The target is a cystatin-like protein from the nasuta subgroup of fruit flies, and the binder is a nanobody, a single antibody domain that grips its target with three loops, CDR1 to CDR3. Every structure and every outcome described here is a model's prediction; none has been measured at the bench. Residues are numbered sequentially along each chain shown.

Target sequence: MVAIKLLFLTIFTLVNLSNGKPRLLKGHEHYAAKTRFLHALRYVAAVGGPKYKVSSIGAVSNEIRFGSLDIYDVDLFIGTPKPVQQCQVKIWSRPWKPGSGINIKISCDGTLEFETDY

Starting nanobody: QVQLVESGGGLVQPGGSLRLSCAASGFDFSIYNMAWFRQAPGKEREGVSWLDPFGESTTYVDSVKDRFTISRHNANNTVYLQMNMLKPEDTAIYYCAADSSPLDIPDPEDYGYWGQGTQVTVSS

Here is the predicted structure of the unmutated complex.
Amino acid sequence: MVAIKLLFLTIFTLVNLSNGKPRLLKGHEHYAAKTRFLHALRYVAAVGGPKYKVSSIGAVSNEIRFGSLDIYDVDLFIGTPKPVQQCQVKIWSRPWKPGSGINIKISCDGTLEFETDY
Amino acid sequence: QVQLVESGGGLVQPGGSLRLSCAASGFDFSIYNMAWFRQAPGKEREGVSWLDPFGESTTYVDSVKDRFTISRHNANNTVYLQMNMLKPEDTAIYYCAADSSPLDIPDPEDYGYWGQGTQVTVSS
Repeated sequence: MVAIKLLFLTIFTLVNLSNGKPRLLKGHEHYAAKTRFLHALRYVAAVGGPKYKVSSIGAVSNEIRFGSLDIYDVDLFIGTPKPVQQCQVKIWSRPWKPGSGINIKISCDGTLEFETDY
Repeated sequence: QVQLVESGGGLVQPGGSLRLSCAASGFDFSIYNMAWFRQAPGKEREGVSWLDPFGESTTYVDSVKDRFTISRHNANNTVYLQMNMLKPEDTAIYYCAADSSPLDIPDPEDYGYWGQGTQVTVSS
């Protein structure tokens, strides 16, 4: 009885430690993440943030950390002609928070450009 | 290499219908707004219709509301304009355009990609 409970606790702990790294989204998950990202950019523009256009959407990873965190590697620009900026956009969903529970952070070329709660 | 290729233009009598197609290649179609513009002789190019990447939000210029329908099929990278109840004032070169702006109905200057155009002529 005790040995079985200790074994389950050990296995549960090891599984949780191995799940601490971001996983790369592919296929249908990547497509769904692109949709969430495009909606997020429209919200940022709507609340008076920067009106980013998308040059490319690269890798998207997800991490479970007190909610669901999507991390987007994207190339963004404002206006035409561009300088294109290499950006990382983080969309953090915590449904128990007031409102929609979504936080959006946009960092480009190593600088935090915009952050909003949704 | 980005390409937008319009087709389906032609000569039609007033009250008739045409369906324009725009085949896209060389970019990720699923992230772009798609739009139709038109330019009549001696006039500035004007927006006709706009469609978001999701197929959820559309906008039309007032003169074509309830007659024209924009749609897209992301699996085959194609946007369409169904034009019904055509009038002589719809005579123009129709252009397909693409842009990734988060705004509805960007100005023509904001569109990054353009087709070569297809002629639509409505005359009795």

In the modelled complex, the nanobody sits across a helix of the target (Lys34 to Ala45) and neighbouring strand and loop residues (Lys51 to Val54). From CDR1, binder Asp28 forms a salt bridge with target Lys34, Ser30 hydrogen-bonds to Lys34, Ile31 rests against Lys34, Leu38 and Val54, and Asn33 hydrogen-bonds to Arg42. From CDR2, Pro53 meets Leu38, while Phe54 covers Thr35, Leu38 and His39. From CDR3, Asp99 pairs with Lys53, Ser100 hydrogen-bonds to the backbone of Val54, Ser101 lies on Lys53, Pro102 nestles among Arg42, Ala45, Lys51 and Tyr52, and Leu103 lies on Lys51. The backbones of Pro102 and Asp110 hydrogen-bond to Arg42 and Lys53. This design is the first current lead.

Binder Ser100 touches target Val54 through both its hydrogen bond and its packing. Which direction does the affinity for the target move with Ser100Thr? Upward, by prediction, and the replacement is carried forward. Thr100 keeps both contacts, though neighbouring Ser101 loses its packing on Lys53. Threonine keeps serine's hydroxyl and adds a methyl group, which may fill the space beside Val54 a little better.

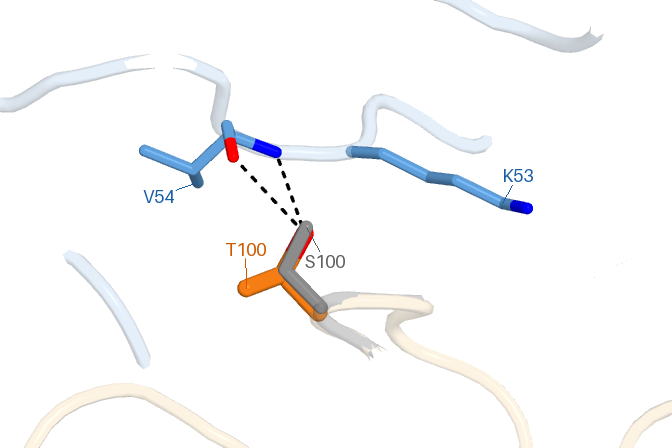
Close-up of Ser100Thr, with the old side chain gray, the new one orange and target residues Lys53 and Val54 blue. These views use one predicted model apiece and draw its polar contacts as dashes; the discussion ignores those that don't recur across predictions.

Gly112, late in CDR3, has no steady contact with the target. Is binding to the target worse or better with Gly112Ser? Neither; it is predicted to be about the same, so the current lead stays as it was. Ser112 makes no steady contact either, which fits the flat result.

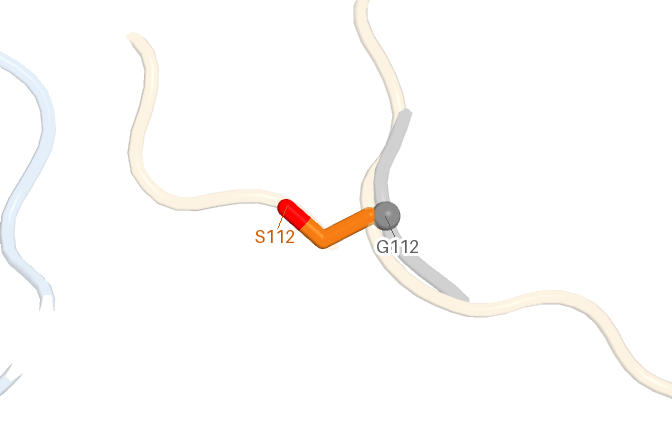
Close-up of Gly112Ser, where no target residue is close enough to be drawn.

The next trial pairs two replacements: Asn33Gly, at the residue hydrogen-bonded to target Arg42, and Leu103Phe, at the residue lying on Lys51. Does the pair reduce binding to the target? Yes, the model expects a large loss, and the current lead stays. The variant is no longer placed with confidence on the target. Glycine has no side chain with which to replace asparagine's hydrogen bond, a likely part of the problem, but the trial cannot divide the blame.

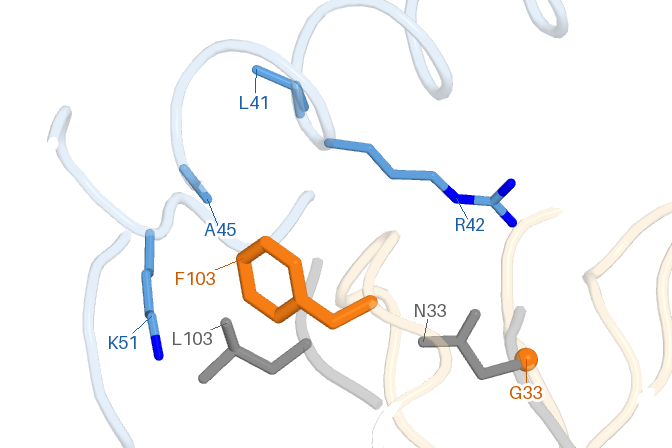
Close-up of Asn33Gly and Leu103Phe, with target residues Leu41, Arg42, Ala45 and Lys51.

Pro102 sits among target residues Arg42, Ala45, Lys51 and Tyr52, two of them positively charged. Estimate whether Pro102Glu improves, impairs or maintains binding. It likely impairs it, and severely, so the current lead stands. No reliable placement survives. An acid might seem welcome beside Arg42 and Lys51, but it gives up proline's compact, nonpolar ring, which may matter more here.

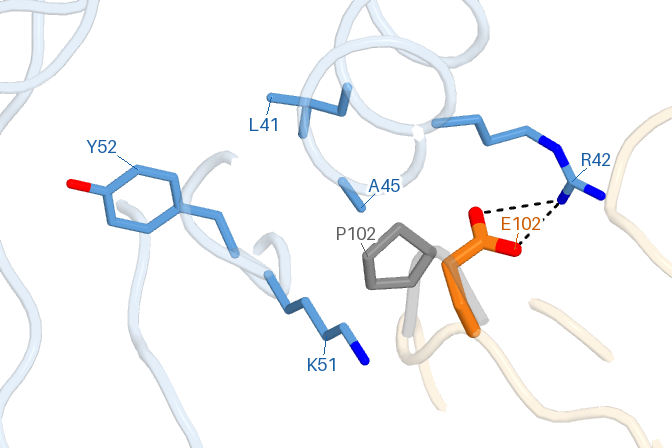
Close-up of Pro102Glu, with target residues Leu41, Arg42, Ala45, Lys51 and Tyr52.

Ile31 in CDR1 rests against target Lys34, Leu38 and Val54. Which direction does the affinity for the target move with Ile31Pro? Steeply downward, according to the model, and the replacement is dropped. The model loses its confident placement of the binder. Proline lacks isoleucine's flexible, branched side chain and stiffens the backbone, so the loop probably cannot offer the same greasy surface.

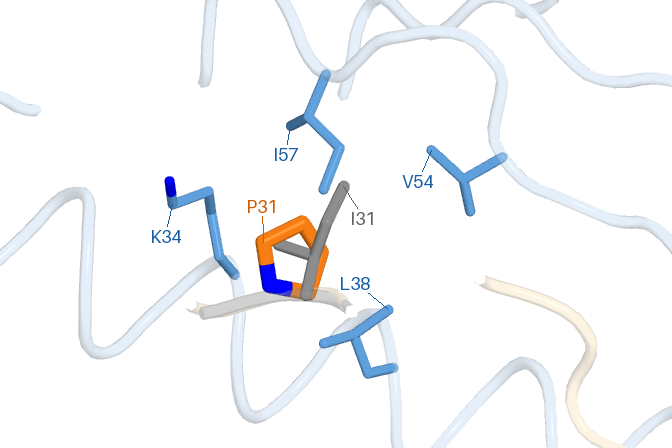
Close-up of Ile31Pro, with target residues Lys34, Leu38, Val54 and Ile57.

Position 102 returns, with proline still among Arg42, Ala45, Lys51 and Tyr52. Is binding to the target worse or better with Pro102Asp, whose acid is shorter than glutamate's? Much worse, by prediction, and the current lead is unchanged. Again the pose cannot be trusted. Shortening the acid brings no rescue, which suggests that the loss of proline's nonpolar ring, rather than the acid's length, is the trouble.

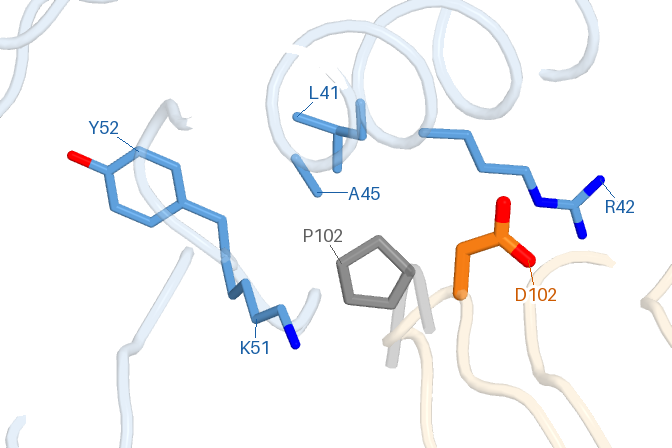
Close-up of Pro102Asp, with target residues Leu41, Arg42, Ala45, Lys51 and Tyr52.

Now two CDR3 neighbours change together: Ser101Glu, where serine only grazes target Arg42 and Lys53, and Leu103Tyr, where leucine lies on Lys51. Does the pair reduce binding to the target? Yes, a large drop is predicted, and neither replacement is kept. There is no dependable pose from which to read new contacts. Glutamate could in principle attract those positive residues, so the contacts do not explain the result, nor show which replacement does the harm.

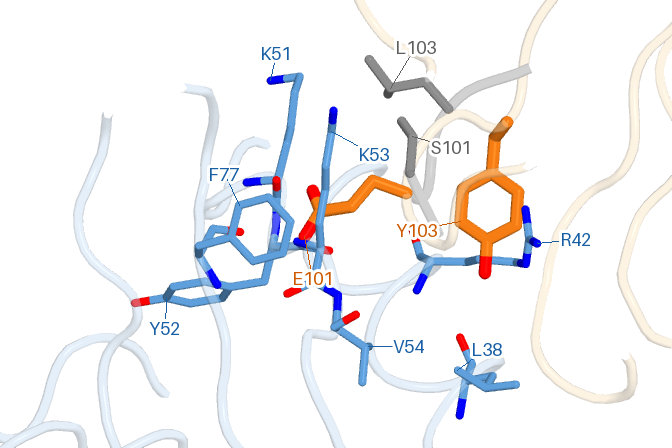
Close-up of Ser101Glu and Leu103Tyr, the variant laid onto the earlier design's pose, with target residues including Arg42, Lys51, Lys53 and Val54.

Phe54 covers target Thr35, Leu38 and His39, and Asp99 forms a salt bridge with Lys53. Estimate whether Phe54Trp and Asp99Trp, made together, improve, impair or maintain binding. They likely impair it, and badly; the current lead stays. The model cannot settle the variant on the target. Tryptophan has no negative charge to pair with Lys53, which may account for part of the loss, but the effect of the larger ring at 54 remains unseparated.

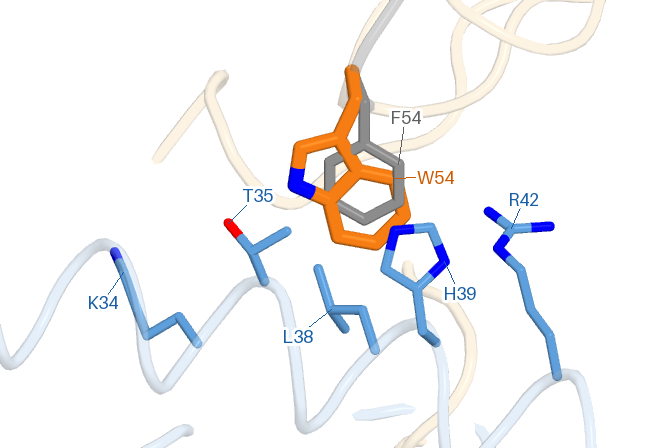
Close-up of Phe54Trp, the variant laid onto the earlier design's pose, with target residues Lys34, Thr35, Leu38, His39 and Arg42.

Three replacements come next: Glu56Asp, where glutamate merely brushes target His39; Leu103Glu, where leucine lies on Lys51; and Ile105Val, at a residue without steady contact. Which direction does the affinity for the target move? Upward, the model predicts, and all three join the current lead. Glu103 still lies on Lys51 and now forms a salt bridge with it, while Asp56 and Val105 have no steady contact. Pro102 gains contact with Leu41 and a backbone hydrogen bond to Arg42; Ile31 loses Lys34. The opposite charges at Glu103 and Lys51 are the likeliest source of the gain, though the trial does not isolate them.

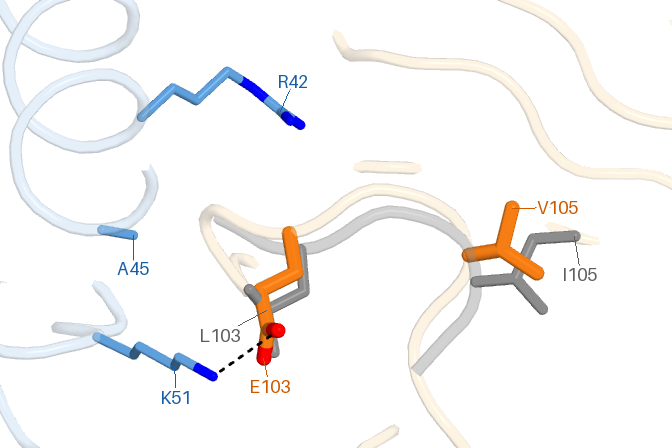
Close-up of Leu103Glu and Ile105Val, with target residues Arg42, Ala45 and Lys51.

Thr100 now holds the Val54 contacts, and Glu103 the salt bridge with Lys51. Is binding to the target worse or better with Thr100Gln and Glu103Tyr together? Far worse, by prediction, so both are discarded. Confidence in the pose disappears. Tyrosine cannot supply glutamate's negative charge, and glutamine is bulkier than threonine; either change, or both, could be responsible.

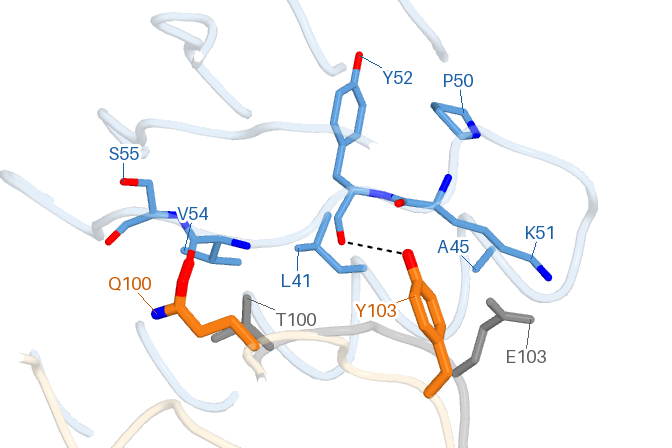
Close-up of Thr100Gln and Glu103Tyr, with target residues including Ala45, Lys51, Tyr52 and Val54.

In CDR2, Pro53 rests on target Leu38; Gly112 still has no steady contact. Does the pair Pro53Gln and Gly112Ser reduce binding to the target? No, it is predicted to increase it, and both replacements are carried forward. Gln53 keeps Leu38 and adds a hydrogen bond to Arg42, Phe54 now reaches Arg42 too, and Ser112 just grazes Phe77. Asp99 loses its packing on Lys53, and Pro102 its two recent gains. Since Gly112Ser alone changed little in an earlier lead, glutamine's polar reach probably contributes most, though that is not proven.

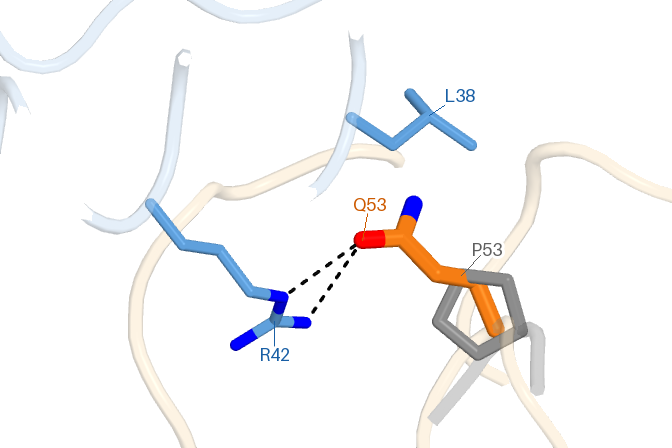
Close-up of Pro53Gln, with target residues Leu38 and Arg42.

Another trial joins three replacements: Asp28Asn, at the salt bridge with target Lys34; Tyr32Asp, where tyrosine slightly touches Val54; and Ser101Ala, where serine grazes Arg42 and Lys53. Estimate whether they improve, impair or maintain binding. They likely impair it, by a wide margin, and the current lead holds. No confident placement remains. Asparagine is uncharged and cannot keep the salt bridge, a plausible contributor, but the three effects cannot be told apart.

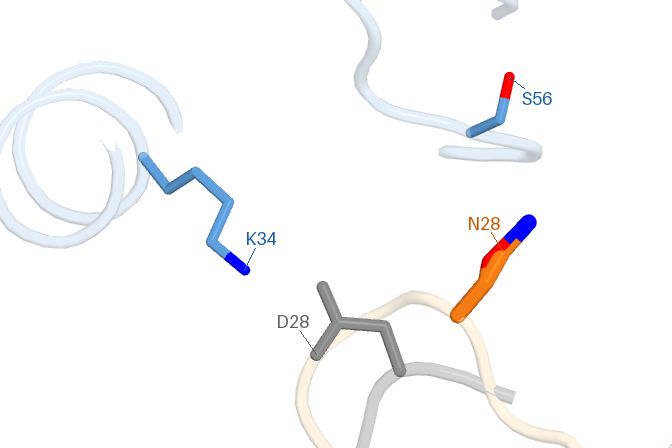
Close-up of Asp28Asn, the variant laid onto the earlier design's pose, with target residues Lys34 and Ser56.

Phe54 now spans target Thr35, Leu38, His39 and Arg42. Which direction does the affinity for the target move with Phe54Leu? Downward, by prediction, plainly but without the collapse seen in other trials; phenylalanine stays. Leu54 keeps only Thr35 and His39. Elsewhere, Asp110 loses a salt bridge with Lys53, while Pro102 regains its backbone hydrogen bond to Arg42. Leucine is smaller and has no aromatic ring, so it likely covers less of the helix.

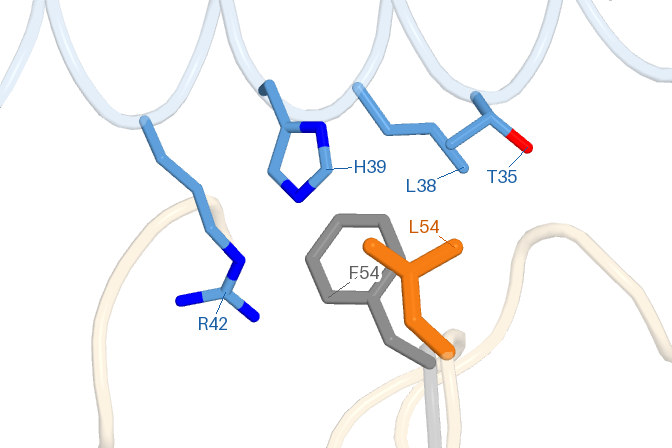
Close-up of Phe54Leu, with target residues Thr35, Leu38, His39 and Arg42.

Pro102 is still lodged among Arg42, Ala45, Lys51 and Tyr52. Is binding to the target worse or better with Pro102Arg? Much worse, the model predicts, and the current lead stays. The pose is again unreliable. Arginine's charge could repel Arg42 and Lys51, yet the acids fared badly too, so the lost nonpolar ring is the explanation that fits all three.

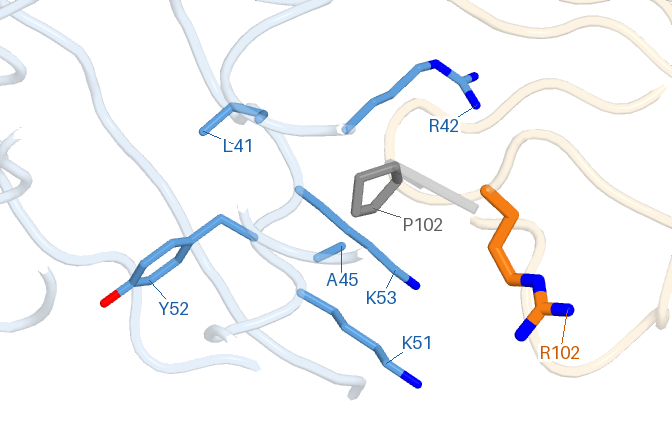
Close-up of Pro102Arg, the variant laid onto the earlier design's pose, with target residues including Arg42, Ala45, Lys51 and Tyr52.

What if the newcomer at 102 is uncharged and aromatic, facing those same four target residues? Does Pro102Tyr reduce binding to the target? Yes, a large reduction is predicted, and proline remains. Once more there is no pose to rely on. Tyrosine avoids the charge but is much bulkier than proline, so it too loses the compact fit.

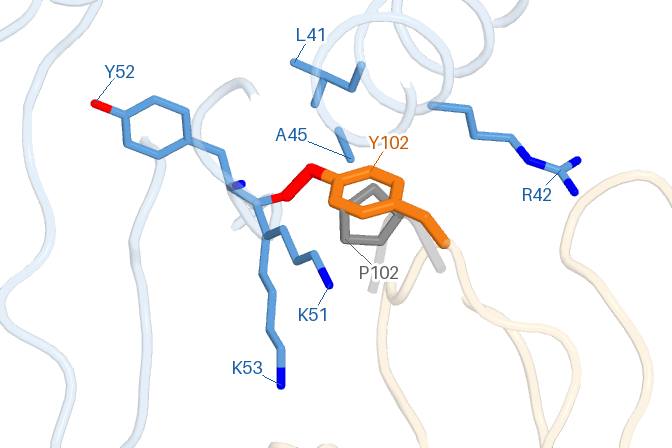
Close-up of Pro102Tyr, with target residues including Arg42, Ala45, Lys51 and Tyr52.

The overall best is therefore the lead formed by Pro53Gln and Gly112Ser on top of Ser100Thr, Glu56Asp, Leu103Glu and Ile105Val. It is predicted to bind far better than the starting design.

Final nanobody: QVQLVESGGGLVQPGGSLRLSCAASGFDFSIYNMAWFRQAPGKEREGVSWLDQFGDSTTYVDSVKDRFTISRHNANNTVYLQMNMLKPEDTAIYYCAADTSPEDVPDPEDYSYWGQGTQVTVSS

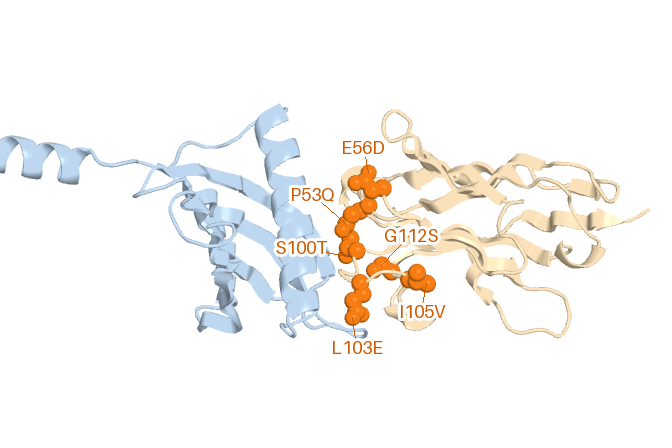
The whole final complex, with the target pale blue, the binder pale orange and the side chains that differ from the start shown as orange spheres.

What does this target want from a binder? The predictions favor a nonpolar centre ringed by polar and acidic partners. Position 102 wants proline: acidic, basic and aromatic replacements all do far worse. Position 31 favors isoleucine against Leu38 and Val54, and proline should be avoided there. Position 54 favors phenylalanine across the helix; leucine is worse, while tryptophan was tried only alongside another change.

Around that centre, the target's lysines and Arg42 favor acids and hydrogen-bonding side chains. Glutamate at 103 suits Lys51, whereas aromatic residues there appear only in combinations that did badly. Glutamine at 53 can reach Arg42 while keeping Leu38, and threonine at 100 suits Val54. Asp28, facing Lys34, and Asn33, facing Arg42, look worth keeping, though their replacements were never tested alone. Position 101 remains unresolved for the same reason, and position 112 appears tolerant.